The target was a protein kinase domain-containing protein from Caenorhabditis.

Target sequence: MTMMAGSGIPYWYPYINYMSLGPYLGKNPIRCYTEGTLINRRYRVESRLGYGSYATVFKVCDSFDNDAIYAAKVARKIDDNNGYFGKEVGVLEKCVGLVHWPQMKTHFETPSYRIIILSLEGESMSAVLGRKPNKFFTNQNCLRISYALTTALHSLHRIGYVHRDLHHDNVMLKKVGEELVVRVIDLGQSTPSHPRQKCDFHAYSTSYHVLIGKEYCERDDLVSSIYLIADVAGAQIFDTEKYSLIDAKKRFHESPSSFFSGEEKWMSQLISIFDKMDCDQKNSDMAPIWTIYKHAIPEVSPTSPIQFKEVCCGVVMVD

Starting minibinder sequence: MRERIERAIRLIFKLLREFRDSKYIKIYLRLKNFRFNAFKRDGKFFLHIKDEEENEEELYEIEV

The two are predicted to dock like this:
């Protein structure tokens, strides 16, 4: 059963005073790019992968290169009032060769649009979780994914950037050979880590430190990653029925060990270390963090392969 | 399930009000096979709901 179409939502949610915009494709501002259309007379649109605050993402094939498959991130020039395209291009240029980050093939403009052609990164954690009977990953896979995500963020931090927008749709699981590799996407909110700035962007994943007014630093990406991993592990760390989000986060940071039990306590150990990171230091010592990961689950290496089964081409079931 | 979806939507509106003074807002929530994405675009608020199991989605313009 679906809740889609306006009839499903309006009759049981009295606060929505709205009009339905219909299926996502029908309200896509990039209407000229439908299946079969050529972007820049070269990249044939296969399907739409996503829609965001400034851009739409398509799966495309390169008609000049044996139909090689890419993602095309397309923004209307009129929608790019805050320079998101230029910021993302700049970060992507520095991500060349980094294992966990998208690889930019090229970027260009047409009269109305700005386009980035990127490696295709598989499926989001949201998509994978959405088809599971249990909507969470095992503790062992959460450890593996968390380690890979921390490694990815560390590599971004080392080139001088922070991500700022971690969530289920921005962490991808890509099949490479027989293994799943974690990829992190959407650098549209990414900024240089210096000079430090207060963040005018707020999300559910925003660290407690930023919510109380501290400047964004590398710690805050790492804190956000644990909020995300705790959620996909099935842990209930924010009681937003009883508390505001900021108060729920305050309670979590004051006593993180009380929110995890048994095999999951490694997450509380990580939050405790992240909270102590000195945002005034240029290079944070990651050794304590790697040590926590190494010893988190006896006889399980955080670098061991993510456990999954491929159920059909490109569709995986992850433990 | 309808009760859980209603609670998720209530939480989204609560968070939008908590963040109302922020220049940019993005709220992603996951509930079982459902994804919720609330955001600003062109000074207006939107709620995107996707059912990952049925691969169905809807985008609503909302008032906060």
């Amino acid at each position: 059963m679906t809740m889609m179409a306006g009839s499903g939502i309006p009759y049981w949610y009295p606060y929505i005073n709205y009009m339905s915009l219909g299926p996502y494709l029908g309200k896509n501002p990039i209407r000229c790019y439908t299946e079969g259309t050529l972007i820049n007379r070269r990249y044939r649109v296969e399907s739409r992968l996503g829609y965001g605050s400034y851009a739409t993402v398509f799966k495309v094939c390169d008609s000049f290169d044996n139909d090689a498959i890419y993602a095309a991130k397309v923004a209307r020039k009129i929608d790019d009032n805050n320079g998101y395209f230029g910021k993302e291009v700049g970060v992507l240029e520095k991500c060349v060769g980094l294992v966990h980050w998208p690889q930019m093939k090229t970027h260009f403009e047409t009269p109305s649009y700005r386009i980035i052609i990127l490696s295709l990164e598989g499926e989001s954690m949201s998509a994978v979780l959405g088809r599971k009977p249990n909507k969470f990953f095992t503790n062992q896979n959460c450890l593996r994914i968390s380690y890979a995500l921390t490694t990815a963020l560390h590599s971004l931090h080392r080139i001088g950037y922070v991500h700022r927008d971690l969530h289920h749709d921005n962490v991808m699981l890509k099949k490479v050979g027989e293994e799943l590799v974690v990829r992190v996407i959407d650098l549209g909110q990414s900024t240089p880590s210096h000079p430090r700035q207060k963040c005018d962007f707020h999300a559910y994943s925003t660290s407690y430190h930023v919510l109380i007014g501290k400047e964004y630093c590398e710690r805050d990406d790492l804190v956000s990653s644990i909020y995300l991993i705790a959620d996909v592990a099935g842990a209930q760390i924010f009681d937003t029925e009883k508390y505001s989000l900021i108060d729920a986060k305050k309670r979590f940071h004051e006593s993180p060990s009380s929110f995890f039990s048994g095999e999951e306590k490694w997450m509380s150990q990580l939050i405790s270390i992240f909270d102590k990171m000195d945002c005034d230091q240029k290079n944070s010592d990651m050794a304590p963090i790697w040590t926590i990961y190494k010893h988190a689950i006896p006889e399980v290496s955080p670098t061991s392969p993510i456990q999954f089964k491929e159920v059909c081409c490109g569709v995986v079931m992850v433990d | 399930m309808r009760e859980r979806i209603e609670r998720a939507i209530r939480l989204i509106f609560k968070l939008l009000r908590e963040f109302r003074d922020s220049k940019y807002i993005k709220i992603y929530l996951r509930l079982k096979n459902f994804r919720f994405n609330a955001f600003k675009r062109d000074g207006k608020f939107f709620l995107h709901i996707k059912d990952e199991e049925e691969n169905e989605e809807e985008l609503y313009e909302i008032e906060v």

All structures and outcomes below are computer predictions of the interface, and none was measured in a laboratory.

## Step 1: Y28R

The swap Y28R, in the binder's first strand, left the ranking essentially unchanged. Tyrosine had rested against target H167 and D169. Arginine kept the H167 contact, formed a salt bridge with D169 and hydrogen-bonded to the backbone of target Y51. Charged groups must shed water to pair up, a cost that may have offset the new bonds. The starting sequence remained the best design so far.

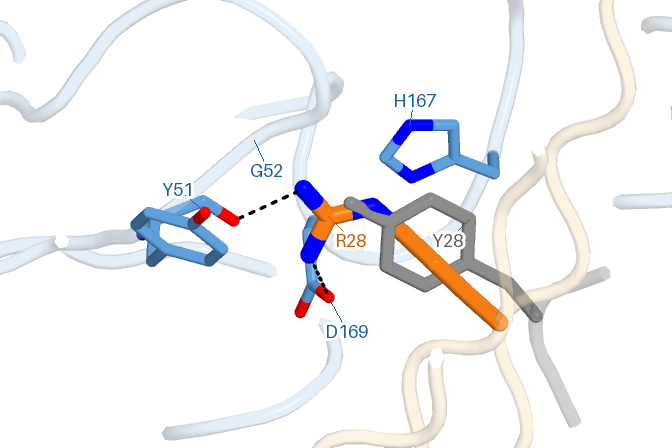
Binder Y28R is shown with the old side chain in gray, the new one in orange, and target Y51, G52, H167 and D169 in blue. Dashes in these pictures mark polar contacts in a single prediction; the text follows the consensus of the predictions, so the two can differ.

## Step 2: E53R

Reversing a charge in a binder loop with E53R was predicted to be tolerated, without benefit. Glutamate had only grazed target G130 and K135, and arginine merely brushed target M1. Neither was much engaged, which probably explains the indifference to charge. The swap was not kept.

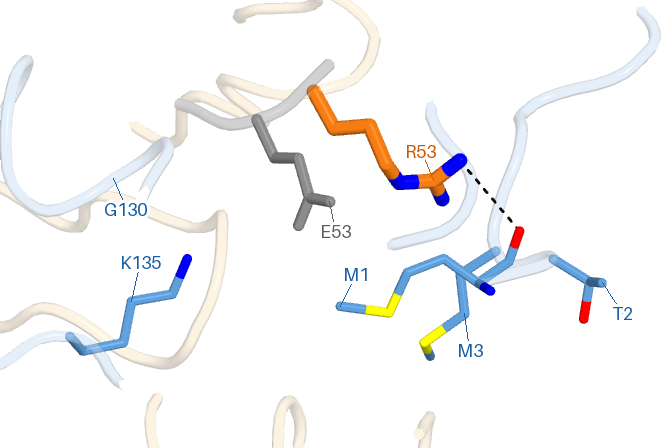
Binder E53R is shown with target M1, G130 and K135.

## Step 3: I9L

I9L, in the binder's helix, ranked neither better nor worse. Isoleucine had made glancing contact with target I16, and leucine lightly touched both W12 and I16. Rearranging the branches of a hydrophobic side chain apparently did little to tighten the fit, and I9 stayed.

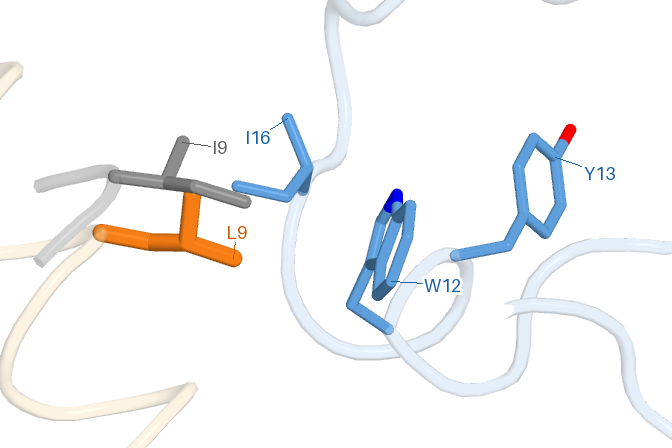
Binder I9L appears beside target W12, Y13 and I16.

## Step 4: R41L

Predicted binding held steady with R41L, in the binder's second strand. Arginine had hydrogen-bonded to the backbone of target G52 and leaned on S53, but it also lay near the positive charge of target R76. Leucine retained only a faint contact with S53. Losing a hydrogen bond and relieving a repulsion may have cancelled out. R41 was retained.

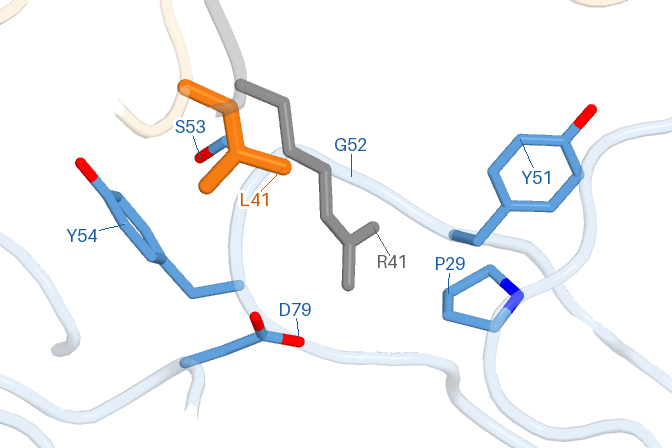
Binder R41L is drawn with target Y51, G52, S53, Y54 and D79.

## Step 5: N33R

The binder loop swap N33R made no real difference to the ranking. Asparagine had skimmed target G130 and K135, while arginine found no consistent partner. The longer, charged side chain seemed to offer the interface nothing, so the starting sequence was still the best design so far.

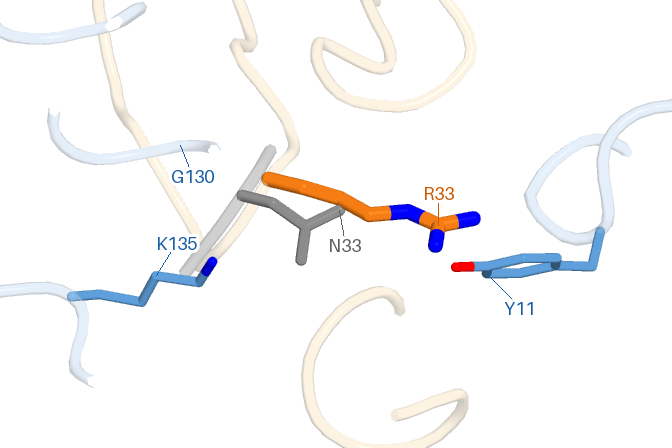
Binder N33R is shown with target Y11, G130 and K135.

## Step 6: E52F

E52F, in a binder loop, was predicted to strengthen binding greatly. Glutamate had lain against target S126 and G130, with its negative charge close to that of target D169. Phenylalanine covered S126 and G130, added A127 and carried no charge. Elsewhere, binder F19 reached target I246, binder E57 met target Y51, and binder Y60 hydrogen-bonded to target W12.

Small residues such as serine, alanine and glycine leave a shallow face on a helix where an aromatic ring can lie. Both better packing and relief of repulsion plausibly contributed, although this swap could not separate them. The variant became the best design so far.

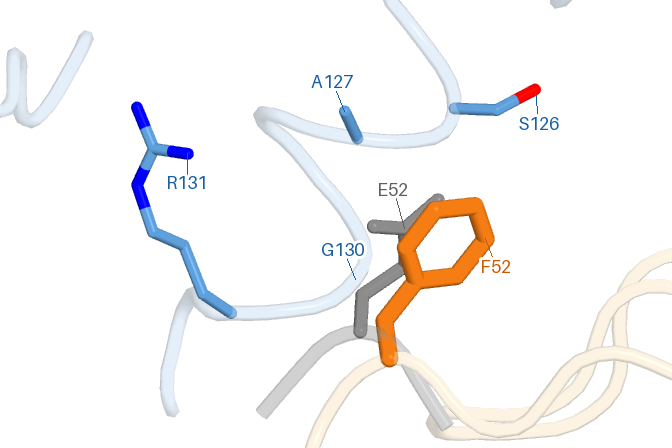
Binder E52F appears with target S126, A127, G130 and R131.

## Step 7: R30K

With R30K in the binder's first strand, the design ranked far worse. Arginine had contacted target L129 and H168, hydrogen-bonded to H168 and the backbones of K135 and D231, and formed a salt bridge with D231. Lysine preserved the packing against L129 and H168 but lost those polar interactions.

Positive charge alone was evidently not enough. Arginine ends in a flat guanidinium group that donates hydrogen bonds in several directions, and the shorter lysine probably could not span the same partners. R30 stayed.

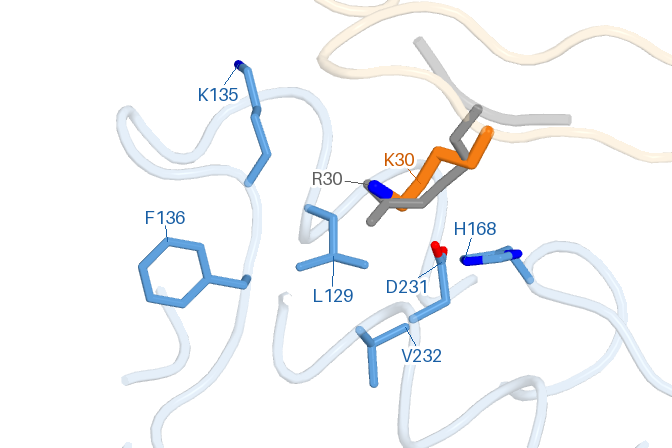
Binder R30K is drawn among target L129, K135, H168 and D231.

## Step 8: L11R

L11R, in the binder's helix, was predicted to be advantageous. Leucine had simply rested on target T240, whereas arginine hydrogen-bonded to T240 and extended along E241. Other contacts shifted too: binder L15 gained target T240, for example, and binder F19 lost target L211.

A target loop presenting a hydroxyl and an acid probably suited a long, positive side chain better than a hydrophobic one. L11R joined E52F in the best design so far.

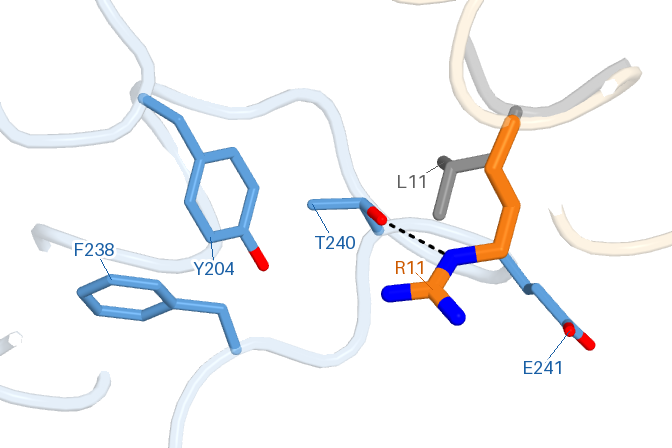
Binder L11R is shown with target Y204, F238, T240 and E241.

## Step 9: L15I

The binder helix swap L15I ranked level with the best design so far. Leucine had touched target Y204, T240 and L245, and isoleucine kept Y204 and T240 only. New hydrogen bonds from binder K14 and E18 to the target backbone may have made up for the loss. The swap was not carried forward.

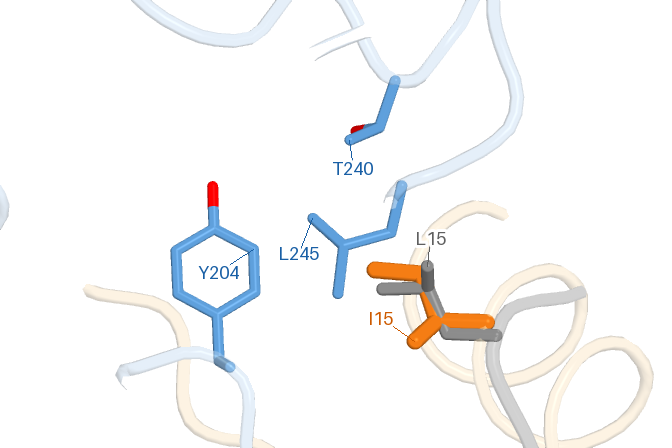
Binder L15I appears beside target Y204, T240 and L245.

## Step 10: R11K

R11K, in the binder's helix, was predicted to be tolerated but brought no gain. Lysine gave up arginine's hydrogen bond to target T240 and only brushed T240 and E241. That bond therefore seemed dispensable. The earlier gain over leucine may have owed more to placing a positive, water-compatible side chain near an acidic residue, which either arginine or lysine could supply. R11 was kept.

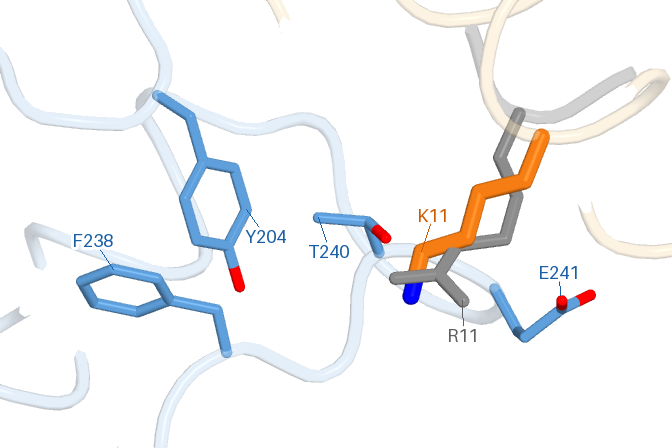
Binder R11K is drawn with target Y204, F238, T240 and E241.

## Step 11: E56V

Little changed in the ranking with E56V, in the binder's fourth strand. Glutamate had contacted target M3 and W12, while valine sat against P10 and W12. Proline and tryptophan are reasonable partners for a hydrophobic side chain, but the exchange appeared to be an even trade, and E56 remained.

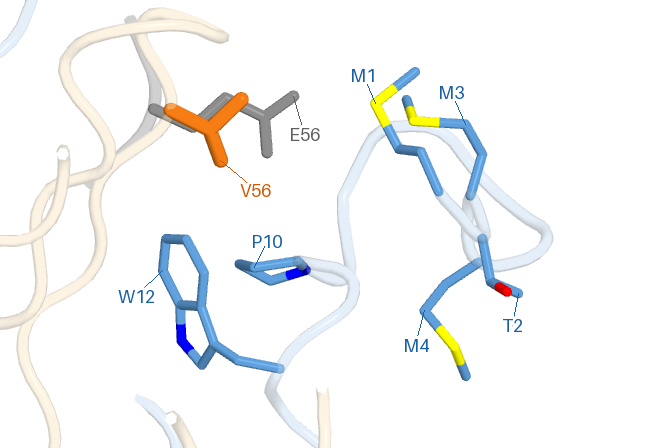
Binder E56V is shown with target M3, P10 and W12.

## Step 12: R30D

R30D, in the binder's first strand, was predicted to be severely damaging. Aspartate hydrogen-bonded to target H168 but lost the packing against L129 and H168, the bonds to the K135 and D231 backbones, and the D231 salt bridge.

Backbone carbonyls and a carboxylate call for hydrogen-bond donors, which a short, negative side chain does not provide. Together with the lysine result, this suggested that the site depended on arginine's reach and shape as well as its charge. The swap was discarded.

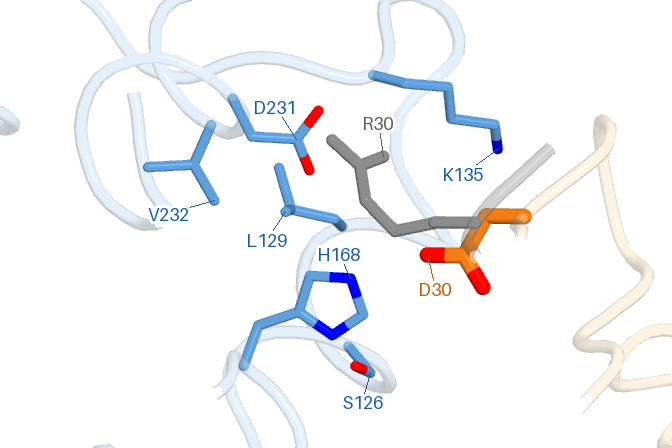
Binder R30D appears among target L129, K135, H168 and D231.

## Step 13: H48I

H48I, in the binder's third strand, had no clear effect on predicted binding. Histidine and isoleucine both lay against target Y51, suggesting that this contact needed some bulk but not specifically a ring or a polar group. H48 was retained.

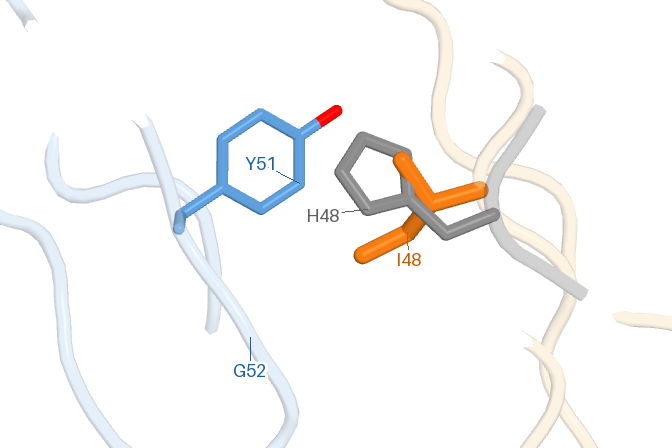
Binder H48I is drawn beside target Y51 and G52.

## Step 14: E6L

The design carrying E6L in its helix ranked on a par with the best design so far. Leucine contacted target Y15 as glutamate had, while neighboring binder I5 lost its own contact with Y15. Glutamate's methylene groups can already lie against an aromatic ring, so leucine may have added little. E6 stayed.

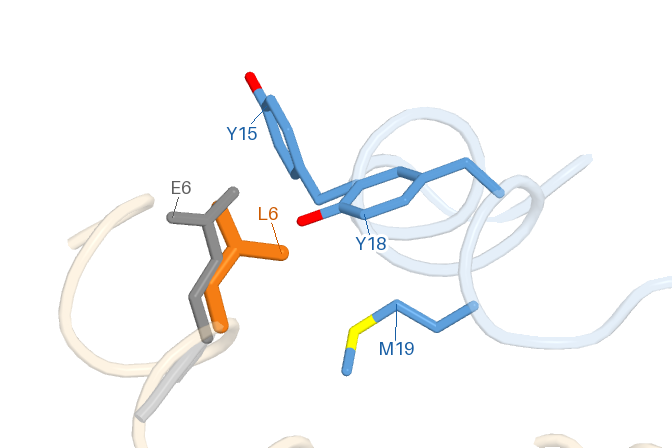
Binder E6L is shown with target Y15, Y18 and M19.

## Step 15: E57I

E57I, in the binder's fourth strand, was predicted to weaken binding. Both side chains touched target Y51, so the direct contact did not explain the result. Farther away, binder Y28 and R35 lost packing against target D169, and binder K23 lost a backbone hydrogen bond to target D200. Each of those losses had also occurred in a neutral step, however, leaving the cause uncertain. E57 was kept.

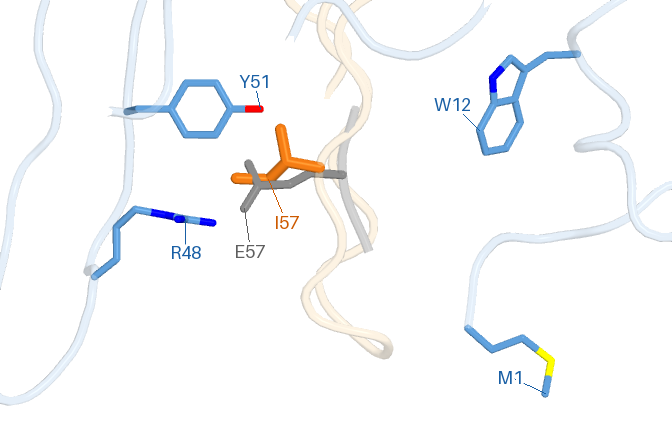
Binder E57I appears with target M1, W12, R48 and Y51.

## Step 16: E56I

The ranking hardly moved with E56I, in the binder's fourth strand. Isoleucine exchanged glutamate's contact with target M3 for P10 and Y11, while keeping W12. As with valine, more hydrophobic character near the target's N-terminus brought no predicted advantage. The best design so far still carried only E52F and L11R.

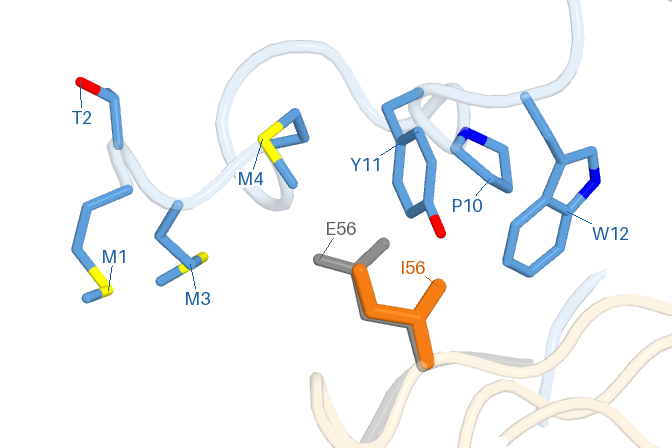
Binder E56I is drawn with target M3, P10, Y11 and W12.

## Step 17: Y28I

Y28I, in the binder's first strand, ranked better. Tyrosine had touched target H167, H168 and D169, whereas isoleucine touched only H167, so added contacts could not account for the gain.

Isoleucine branches at its beta carbon and favors strand conformations. It may have steadied the strand or fitted more easily than the larger tyrosine and arginine, which had ranked alike in the starting design. The swap was carried forward.

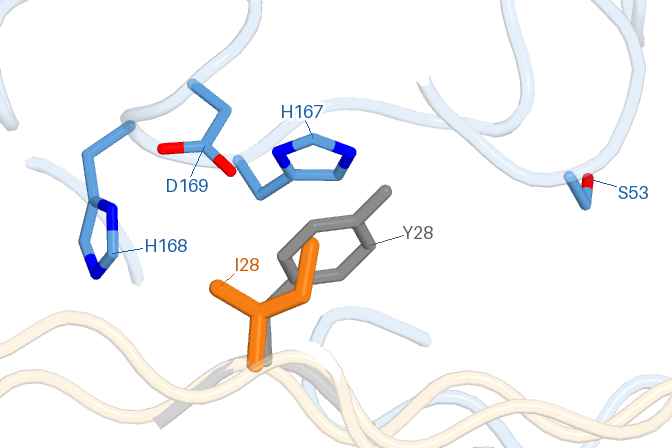
Binder Y28I is shown with target S53, H167, H168 and D169.

## The resulting design

The best design overall combined E52F, L11R and Y28I. It ranked far better than the starting sequence, and its interface was predicted with confidence.

Final sequence: MRERIERAIRRIFKLLREFRDSKYIKIILRLKNFRFNAFKRDGKFFLHIKDFEENEEELYEIEV

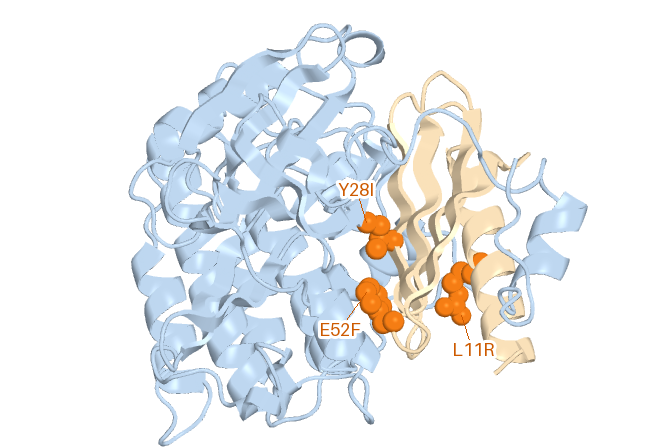
The whole complex is shown with the target in pale blue, the binder in pale orange, and the side chains changed by L11R, Y28I and E52F as orange spheres.

## What this target wants from a binder

The predictions most strongly favored arginine at binder position 30 and phenylalanine at 52. R30 paired with target D231 and donated hydrogen bonds to the target backbone. F52 covered the small helical residues S126, A127 and G130 of the target, replacing an acid that had sat near target D169. The predictions also favored a positive side chain at binder position 11, near target T240 and E241, where arginine and lysine ranked alike, and a compact isoleucine at position 28, against target H167.

Other contacts supported the modelled interface. Binder L15 and F19 lay on a target surface formed by H202, Y204, L245 and I246. The backbones of binder Y24 and K26 paired with target H202 and Y204, and those of binder L59 and E61 with target Y24 and L21. Binder K26 and R35 formed salt bridges with target D165 and D169, respectively, and binder Y60 nestled among target W12, Y13, I16 and P23. Of these binder residues, only L15 was varied, so their importance was inferred from the structure.

Binder positions 6, 9, 15, 33, 41, 48, 53 and 56 tolerated the swaps tried without improving, even when a swap added charge or hydrophobic surface. The predictions argued against lysine or aspartate at 30, isoleucine in place of E57, and a return to glutamate at 52, leucine at 11 or tyrosine at 28.